# Substitutions in a nanobody designed against Vagococcus Prp

The binder covered a surface of the Vagococcus ribosomal processing cysteine protease Prp that ran from the end of a helix, through a short loop, and across neighbouring β-strands. CDR2 and nearby framework residues lay over the helix end and loop, while CDR3 lay on the strands. All structures and binding effects described here were predicted computationally, and none was measured.

Target sequence: MIIANFKEANNRYTFSITGHANFDDIGKDIVCAAVSVLTTAIVNEVNRFGVMHENNDESISFSFIAVQTSQSPTDCHLYRLYEMLKENLQEIERQYPENMKVVLE

Starting nanobody sequence: QVKLQESGGGLVQPGESLTLSCAVSVRTFRSYTMGWYRQAPGKQREMVASINNSGSAAYLDSVKGRFTVSRDNTKNTVKLQMNSLKPEDTAIYYCNAFSPRIDDDDVYWGQGTQVTVSS

Computed backbone of the complex, before any changes:
Amino acid sequence: MIIANFKEANNRYTFSITGHANFDDIGKDIVCAAVSVLTTAIVNEVNRFGVMHENNDESISFSFIAVQTSQSPTDCHLYRLYEMLKENLQEIERQYPENMKVVLE
Amino acid sequence: QVKLQESGGGLVQPGESLTLSCAVSVRTFRSYTMGWYRQAPGKQREMVASINNSGSAAYLDSVKGRFTVSRDNTKNTVKLQMNSLKPEDTAIYYCNAFSPRIDDDDVYWGQGTQVTVSS
């Protein structure tokens, strides 16, 4: 099961994702493929705003500070990317509830 | 318990370089993600660059290719090499540290160092 965590506290936004879908064999697993493409695309874009992700054997994560009522274009883009990731992973969770879980805060 | 102190700011002319340094008090420096933020007069603070615990770095597009962040886990220091400085780089630069762990909310900030690029 893939577990994605989204935490919001004190204007800090943290994403972490771990685990394996175990939907099908490696190379045929459409759930793993969908999550990997989405996560990679978002992480690459987040990196363009100066936020470096952590990648270790078990997880990918990133964290940033943003004030949504701020007039900072960077904070708006980072928040939008974070929300886009959450919403699309929740869609995958709805379609594949045994293979994907989204945990909020 | 964790203290950060920036140094290396100053007044420079466009096109010149500066190296900012952030000294971090010991605790488990290696486990922190280190970042550089800046705040220009009348503007909100923005992320400029960050470096994870494995030494990989990401940059705000407007500074990419001009700025380089690095860390020395032996000296517990983070550096920001700023080349080809422009007037729009004028700001107070802050070092920060936070744990990449989702269950750790702690964020630590330095006091800031002024960088002024005259026109």

Residues were numbered sequentially along each chain, without an antibody numbering scheme. Each round was compared with the parent sequence, meaning the best design up to that point. Substitutions always refer to the binder.

Round 1. S56N+F98H altered CDR2 S56, which rested on target M52, and CDR3 F98, which lay against target R12 and S63. In our computational screen, the pair was predicted to weaken binding greatly. No reliable complex was obtained. Histidine may have been too polar to replace the phenyl ring, but the two effects could not be separated.

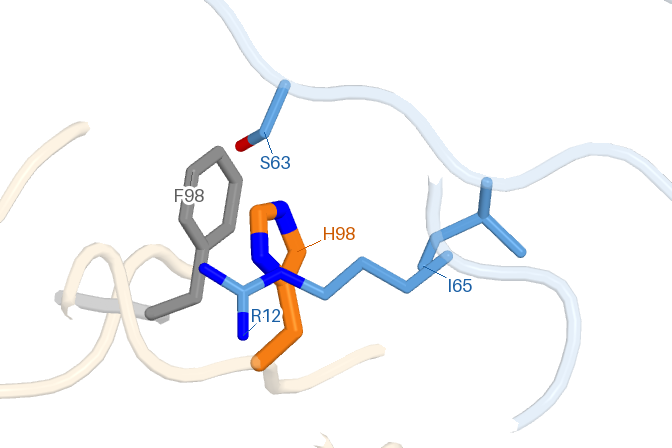
F98H near target R12, S63 and I65, with the old side chain in gray, the new one in orange and target residues in blue. The close-ups each come from a single predicted structure, whose polar contacts are dashed; a bond that most other predictions lack is treated as absent in the text.

Round 2. S50F replaced a CDR2 serine that paired backbone to backbone with target G50 and also hydrogen-bonded to the main chain of target G50 and M52. As a result, much of the predicted affinity was lost. The binder could no longer be placed with confidence. Phenylalanine lacks the hydroxyl and was probably too large for so close an approach between backbones.

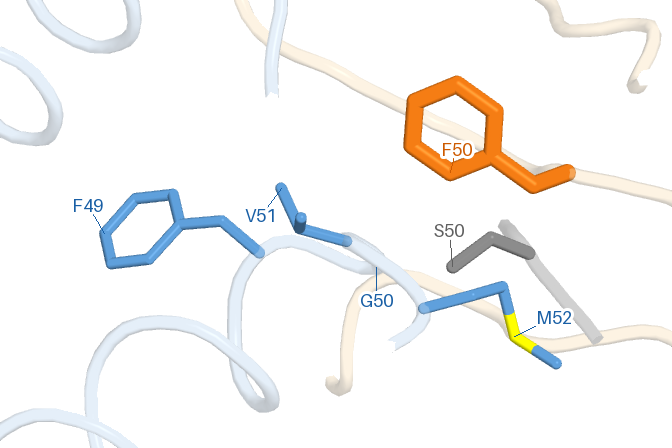
S50F beside target F49, G50, V51 and M52.

Round 3. N52I+Y59S changed two CDR2 residues: N52 contacted target M52 and E54 and hydrogen-bonded to the backbone of target H53, while Y59 only grazed target N47 through G50. The variant gained substantially in predicted affinity and became the parent sequence. I52 still lay against target M52 and E54, and S59 remained peripheral. The bond to H53 disappeared, as did one from the backbone of binder N53 to target E54. A nonpolar neighbour for the methionine may have outweighed these losses, although removal of the tyrosine could also have contributed.

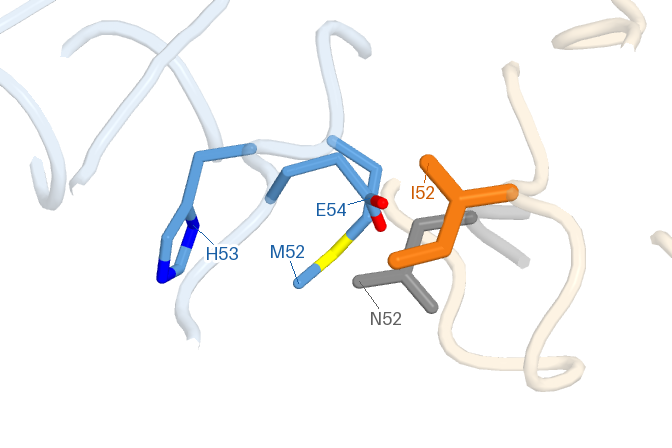
N52I beside target M52, H53 and E54.

Round 4. F98W+I102Y enlarged two CDR3 residues, F98 on target R12 and S63, and I102, which touched target N5, K7 and T14 and bonded to K7 through its backbone. After these substitutions, the binder was predicted to hold the target far more loosely than the parent did. Its position became uncertain, perhaps because one or both larger rings crowded the strands.

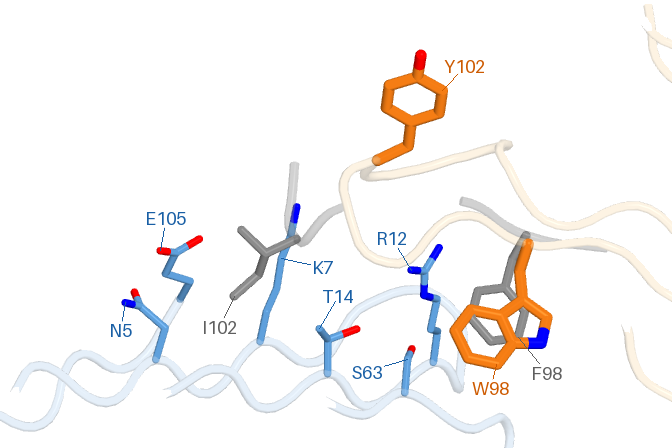
I102Y+F98W laid onto the earlier design's pose, with target N5, K7, R12, T14 and S63.

Round 5. A58K+F98I replaced CDR2 A58, which nestled against target N47, G50 and M52, together with F98 on target R12 and S63. When assessed, the binder fell far short of the parent in predicted binding. No dependable pose emerged. A long, charged lysine may not have fitted where a methyl group had sat, and β-branching at 98 was another possible cause.

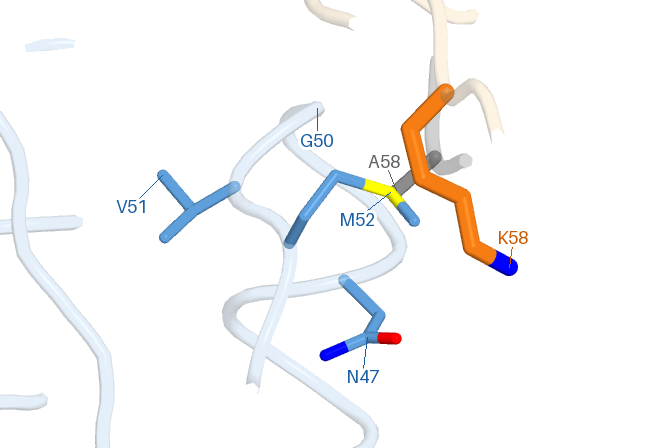
A58K among target N47, G50, V51 and M52.

Round 6. I52K+D104W removed the isoleucine lying on target M52 and E54 and a CDR3 aspartate whose backbone bonded to target R12. The screen predicted that binding would weaken sharply. The model settled on no clear arrangement, so any benefit from placing lysine near the target glutamate went unseen. Charge beside the methionine or a reshaped CDR3 could have been responsible.

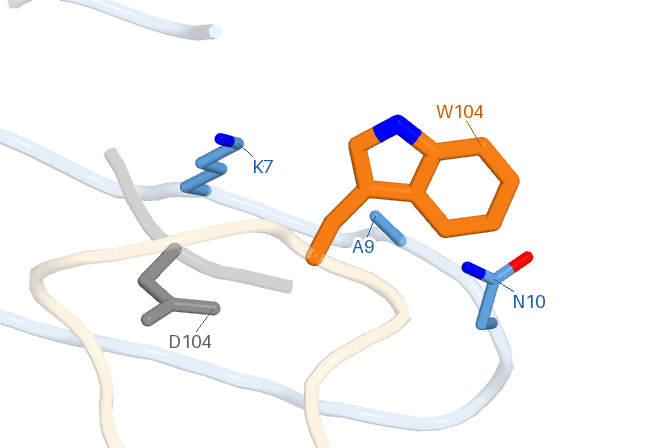
D104W laid onto the earlier design's pose, near target K7, A9 and N10.

Round 7. S99F+D104Q changed two CDR3 residues that each made a backbone hydrogen bond to target R12. The result was a large loss of computed affinity, with no trustworthy pose. Neither substitution removes the backbone groups involved, so the original side chains may have mattered by holding the loop in shape around the arginine.

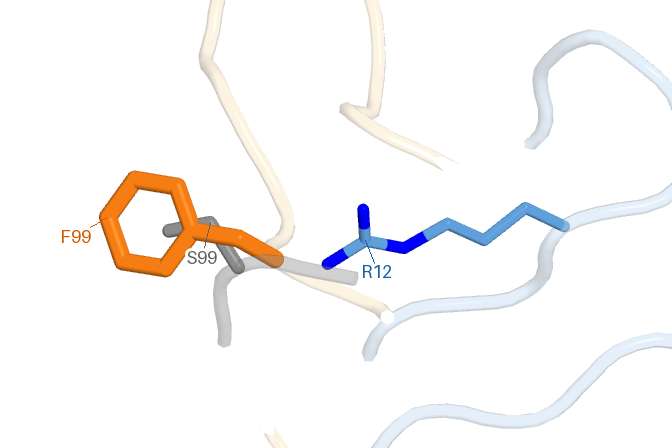
S99F laid onto the earlier design's pose, next to target R12.

Round 8. S59Y+D104W restored tyrosine where S59 skimmed target N47, R48 and G50, and again replaced D104, bonded through its backbone to target R12. This variant lost much of its predicted affinity and could not be positioned reliably. Because the starting design had formed a complex with Y59, D104W was the likelier cause, though it was not tested alone.

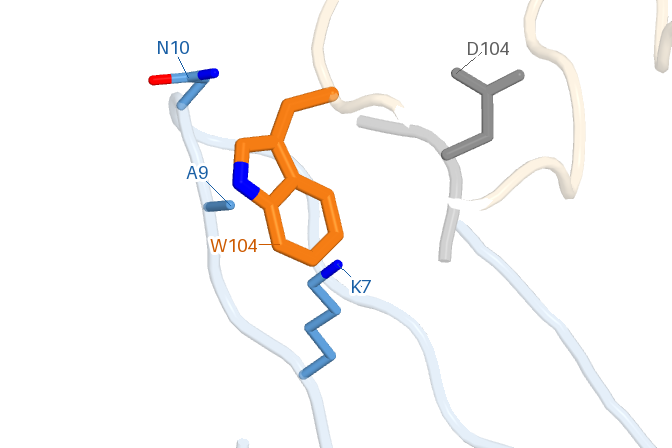
D104W superimposed on the earlier design's pose, with target K7, A9 and N10.

Round 9. I102P replaced the side chain resting on target N5, K7 and T14. Afterwards, the modelled binder held on about as tightly as the parent, which was retained. P102 gave up that packing but kept the backbone bond to target K7, and framework Q44 gained contact with target S72. The isoleucine's packing therefore seemed dispensable.

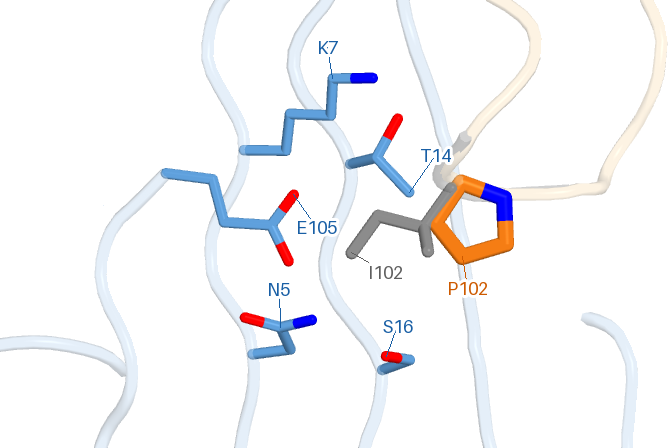
I102P near target N5, K7, T14 and S16.

Round 10. P100L changed a CDR3 proline that, in the parent, only brushed target R12. On assessment, the binder outperformed the parent in predicted binding and took its place. L100 reached target E54, F62 and S63. This single substitution probably helped by covering strand surface that the compact proline had left open.

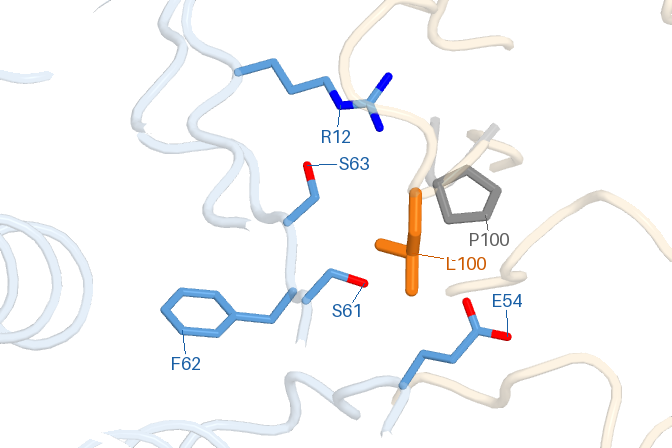
P100L with target R12, E54, S61, F62 and S63.

Round 11. S99G+D104G stripped the side chains from two residues whose backbones bonded to target R12. In the screen, this was predicted to weaken binding severely, and no convincing complex formed. Added bulk could not be the reason here; two glycines more plausibly left CDR3 too flexible to present its backbone to the arginine.

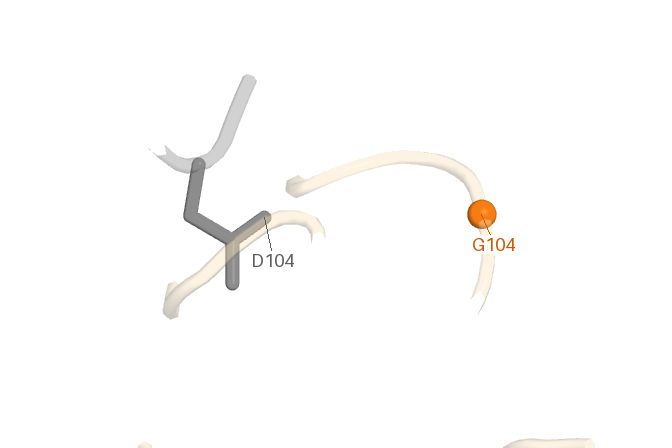
D104G laid onto the earlier design's pose, with no target residue close enough to be drawn.

Round 12. F98Q+I102K put polar residues in place of F98, on target R12 and S63, and I102, on target N5, K7 and T14. As a result, predicted affinity was lost. Q98 hydrogen-bonded to target R12 and S63, while K102 kept only the backbone bond to target K7. The new bonds apparently did not repay the lost nonpolar packing, and a positive charge near K7 may have added to the cost.

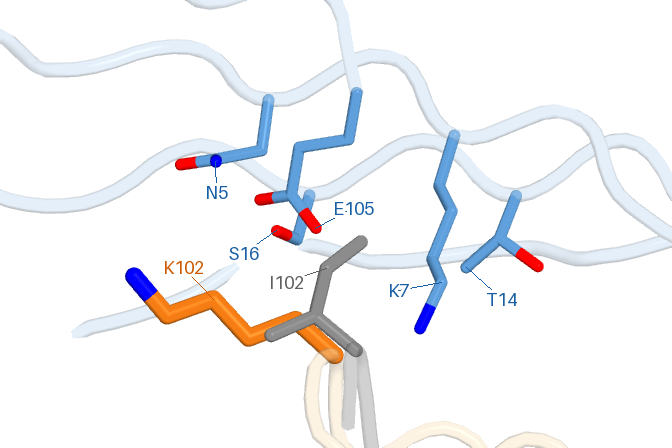
I102K near target N5, K7, T14 and S16.

Round 13. S59R+L100Y changed S59, at the margin of target N47, R48 and G50, and L100, which lay on target E54, F62 and S63. The variant lost heavily in predicted affinity. R59 stayed marginal, whereas Y100 kept the leucine's contacts, added target M52 and S61, and bonded to the M52 backbone. Elsewhere, hydrogen bonds from framework Q44 to target S70 and from framework E46 to target T74 were lost. The ring may have shifted the binder, or R59 may have been repelled by target R48.

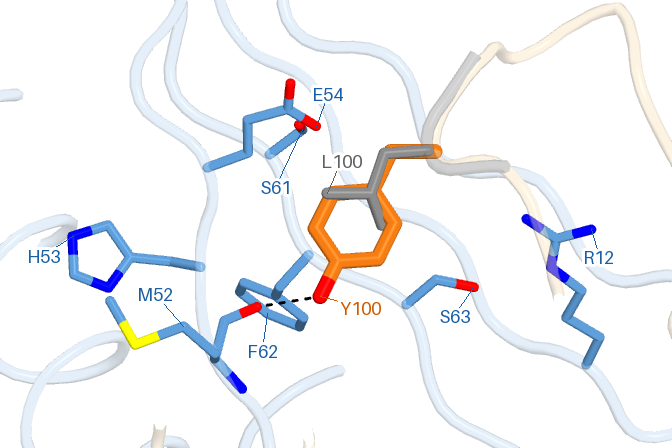
L100Y with target M52, E54, S61, F62 and S63.

Round 14. S56G+I102M altered S56, on target M52, and I102, on target N5, K7 and T14. After the change, the binder was expected to hold the target about as firmly as the parent, which was kept. G56 drew little contact from target M52, M102 extended the isoleucine's contacts to target S16, and binder I52 gained target H53. Small gains and losses may have cancelled.

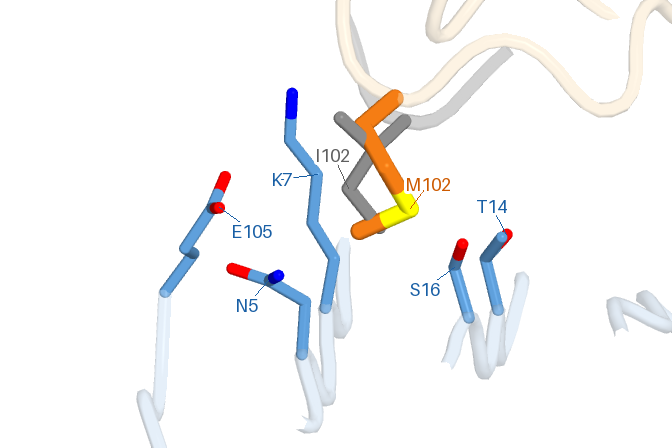
I102M near target N5, K7, T14 and S16.

Round 15. S50K+L100R introduced positive charges at S50, bonded to the main chain of target G50 and M52, and at L100, on target E54, F62 and S63. Once assessed, the binder underperformed the parent by a wide margin in predicted binding. Its pose was unresolved. Lysine probably crowded position 50, as phenylalanine seemed to, and arginine near target R12 may also have been unfavorable.

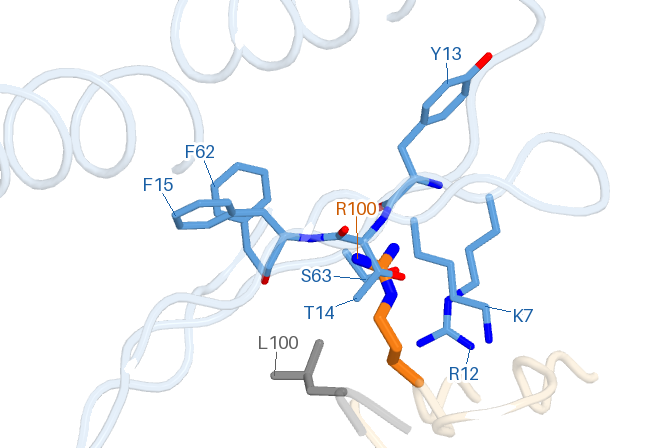
L100R laid onto the earlier design's pose, with target K7, R12, T14, F62 and S63.

Round 16. F98L+I102L placed leucine at F98, on target R12 and S63, and at I102, on target N5, K7 and T14. Our screen predicted that the pair would strengthen binding, and it was carried forward as the parent sequence. L98 kept both contacts and added target I65. L102 lay on target N5 and S16 with its backbone bond to K7 intact, and binder I52 gained target H53. Leucine at 98 may have suited the nonpolar I65, but neither substitution was tested separately.

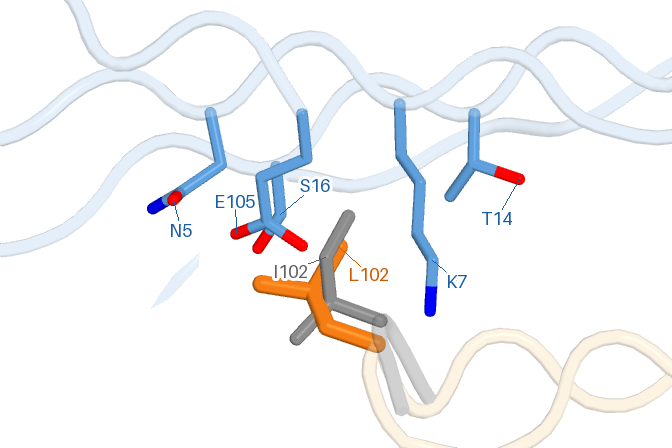
I102L near target N5, K7, T14 and S16.

Round 17. S56M lengthened the CDR2 side chain resting on target M52. As a result, predicted affinity was neither appreciably gained nor lost, and the parent stood. M56 touched the same methionine and found no new partner, suggesting that the extra length went largely unused.

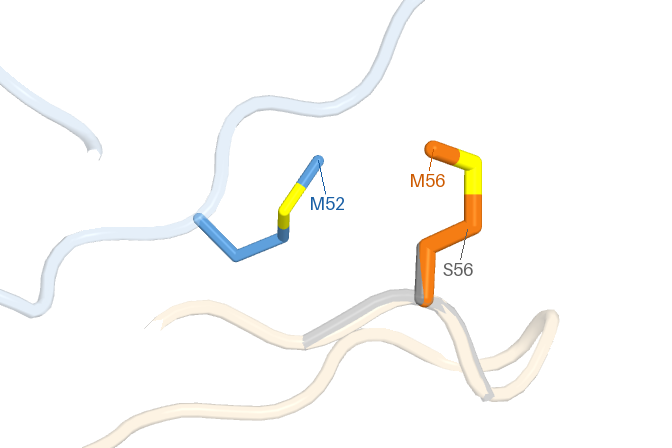
S56M beside target M52.

Round 18. L102I+D104F reverted L102, which lay on target N5 and S16, and replaced D104, whose backbone bonded to target R12. The variant suffered a large drop in predicted affinity and had no well-defined pose. Earlier parents had accommodated I102, so suspicion fell mainly on losing the aspartate.

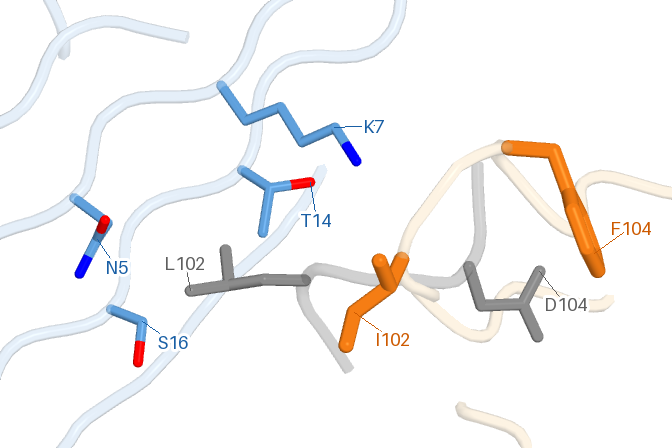
L102I+D104F laid onto the earlier design's pose, with target N5, K7, T14 and S16.

Round 19. S50P+V107T changed S50, bonded to the main chain of target G50 and M52, and CDR3 V107, which lay against target R12 and I65. After these substitutions, the binder was predicted to hold on much more loosely than the parent. No credible pose remained. Proline lacks both the hydroxyl and the backbone NH of serine, which probably disrupted the pairing with the target loop, while threonine made a nonpolar contact more polar.

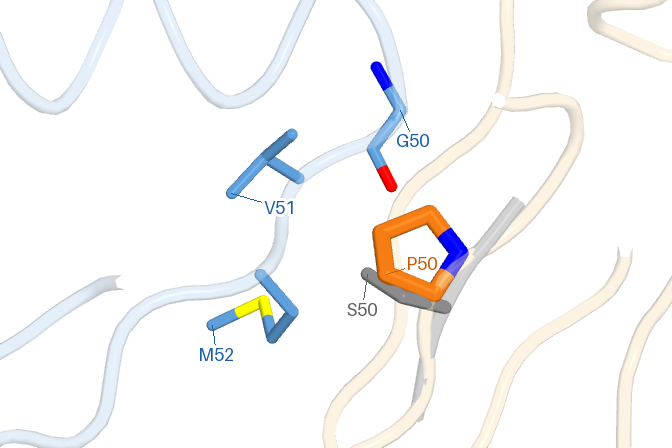
S50P laid onto the earlier design's pose, with target G50, V51 and M52.

The best design overall came from round 16 and carried N52I+Y59S+F98L+P100L+I102L. Its interface was modelled with confidence, and its predicted binding was far stronger than that of the starting design.

Final nanobody sequence: QVKLQESGGGLVQPGESLTLSCAVSVRTFRSYTMGWYRQAPGKQREMVASIINSGSAASLDSVKGRFTVSRDNTKNTVKLQMNSLKPEDTAIYYCNALSLRLDDDDVYWGQGTQVTVSS

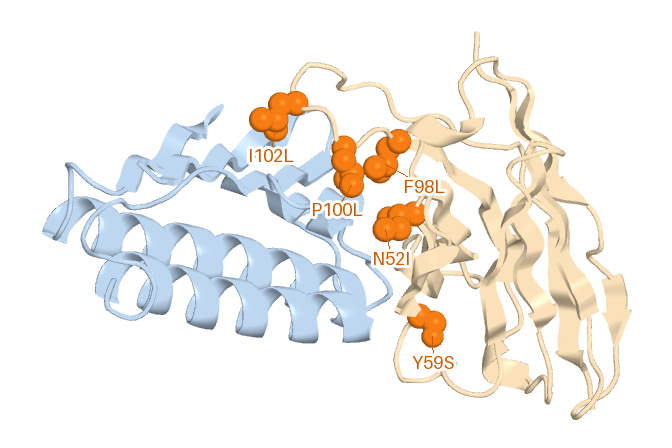
The final complex, with the target in pale blue, the binder in pale orange and the side chains that differ from the start as orange spheres.

At the target's G50–E54 segment, the predictions favored a close fit: serine at binder position 50 for backbone hydrogen bonding, a small alanine at 58, and nonpolar isoleucine at 52, which arrived together with S59. On the strands, they favored medium-sized aliphatic residues, with leucine at 100 over target E54, F62 and S63 (the only gain traced to a single substitution) and leucine at 98 against target R12, S63 and I65. Positions 56 and 102 were more permissive, with the backbone bond from 102 to target K7 persisting in every resolved complex.

The favored design also kept S99, D104 and D106 presenting their backbones to target R12, and V107 against target R12 and I65. Salt bridges from D61 to target R48 and from D105 to target K7, and framework packing by M47, L60 and W109, completed the main contacts, although these positions were never varied. The predictions argued against replacing S50 or D104, against lysine or arginine at 52, 58 or 100, and against polar, β-branched or larger residues at 98. Apart from S50F, these warnings rested on paired substitutions and were correspondingly less certain.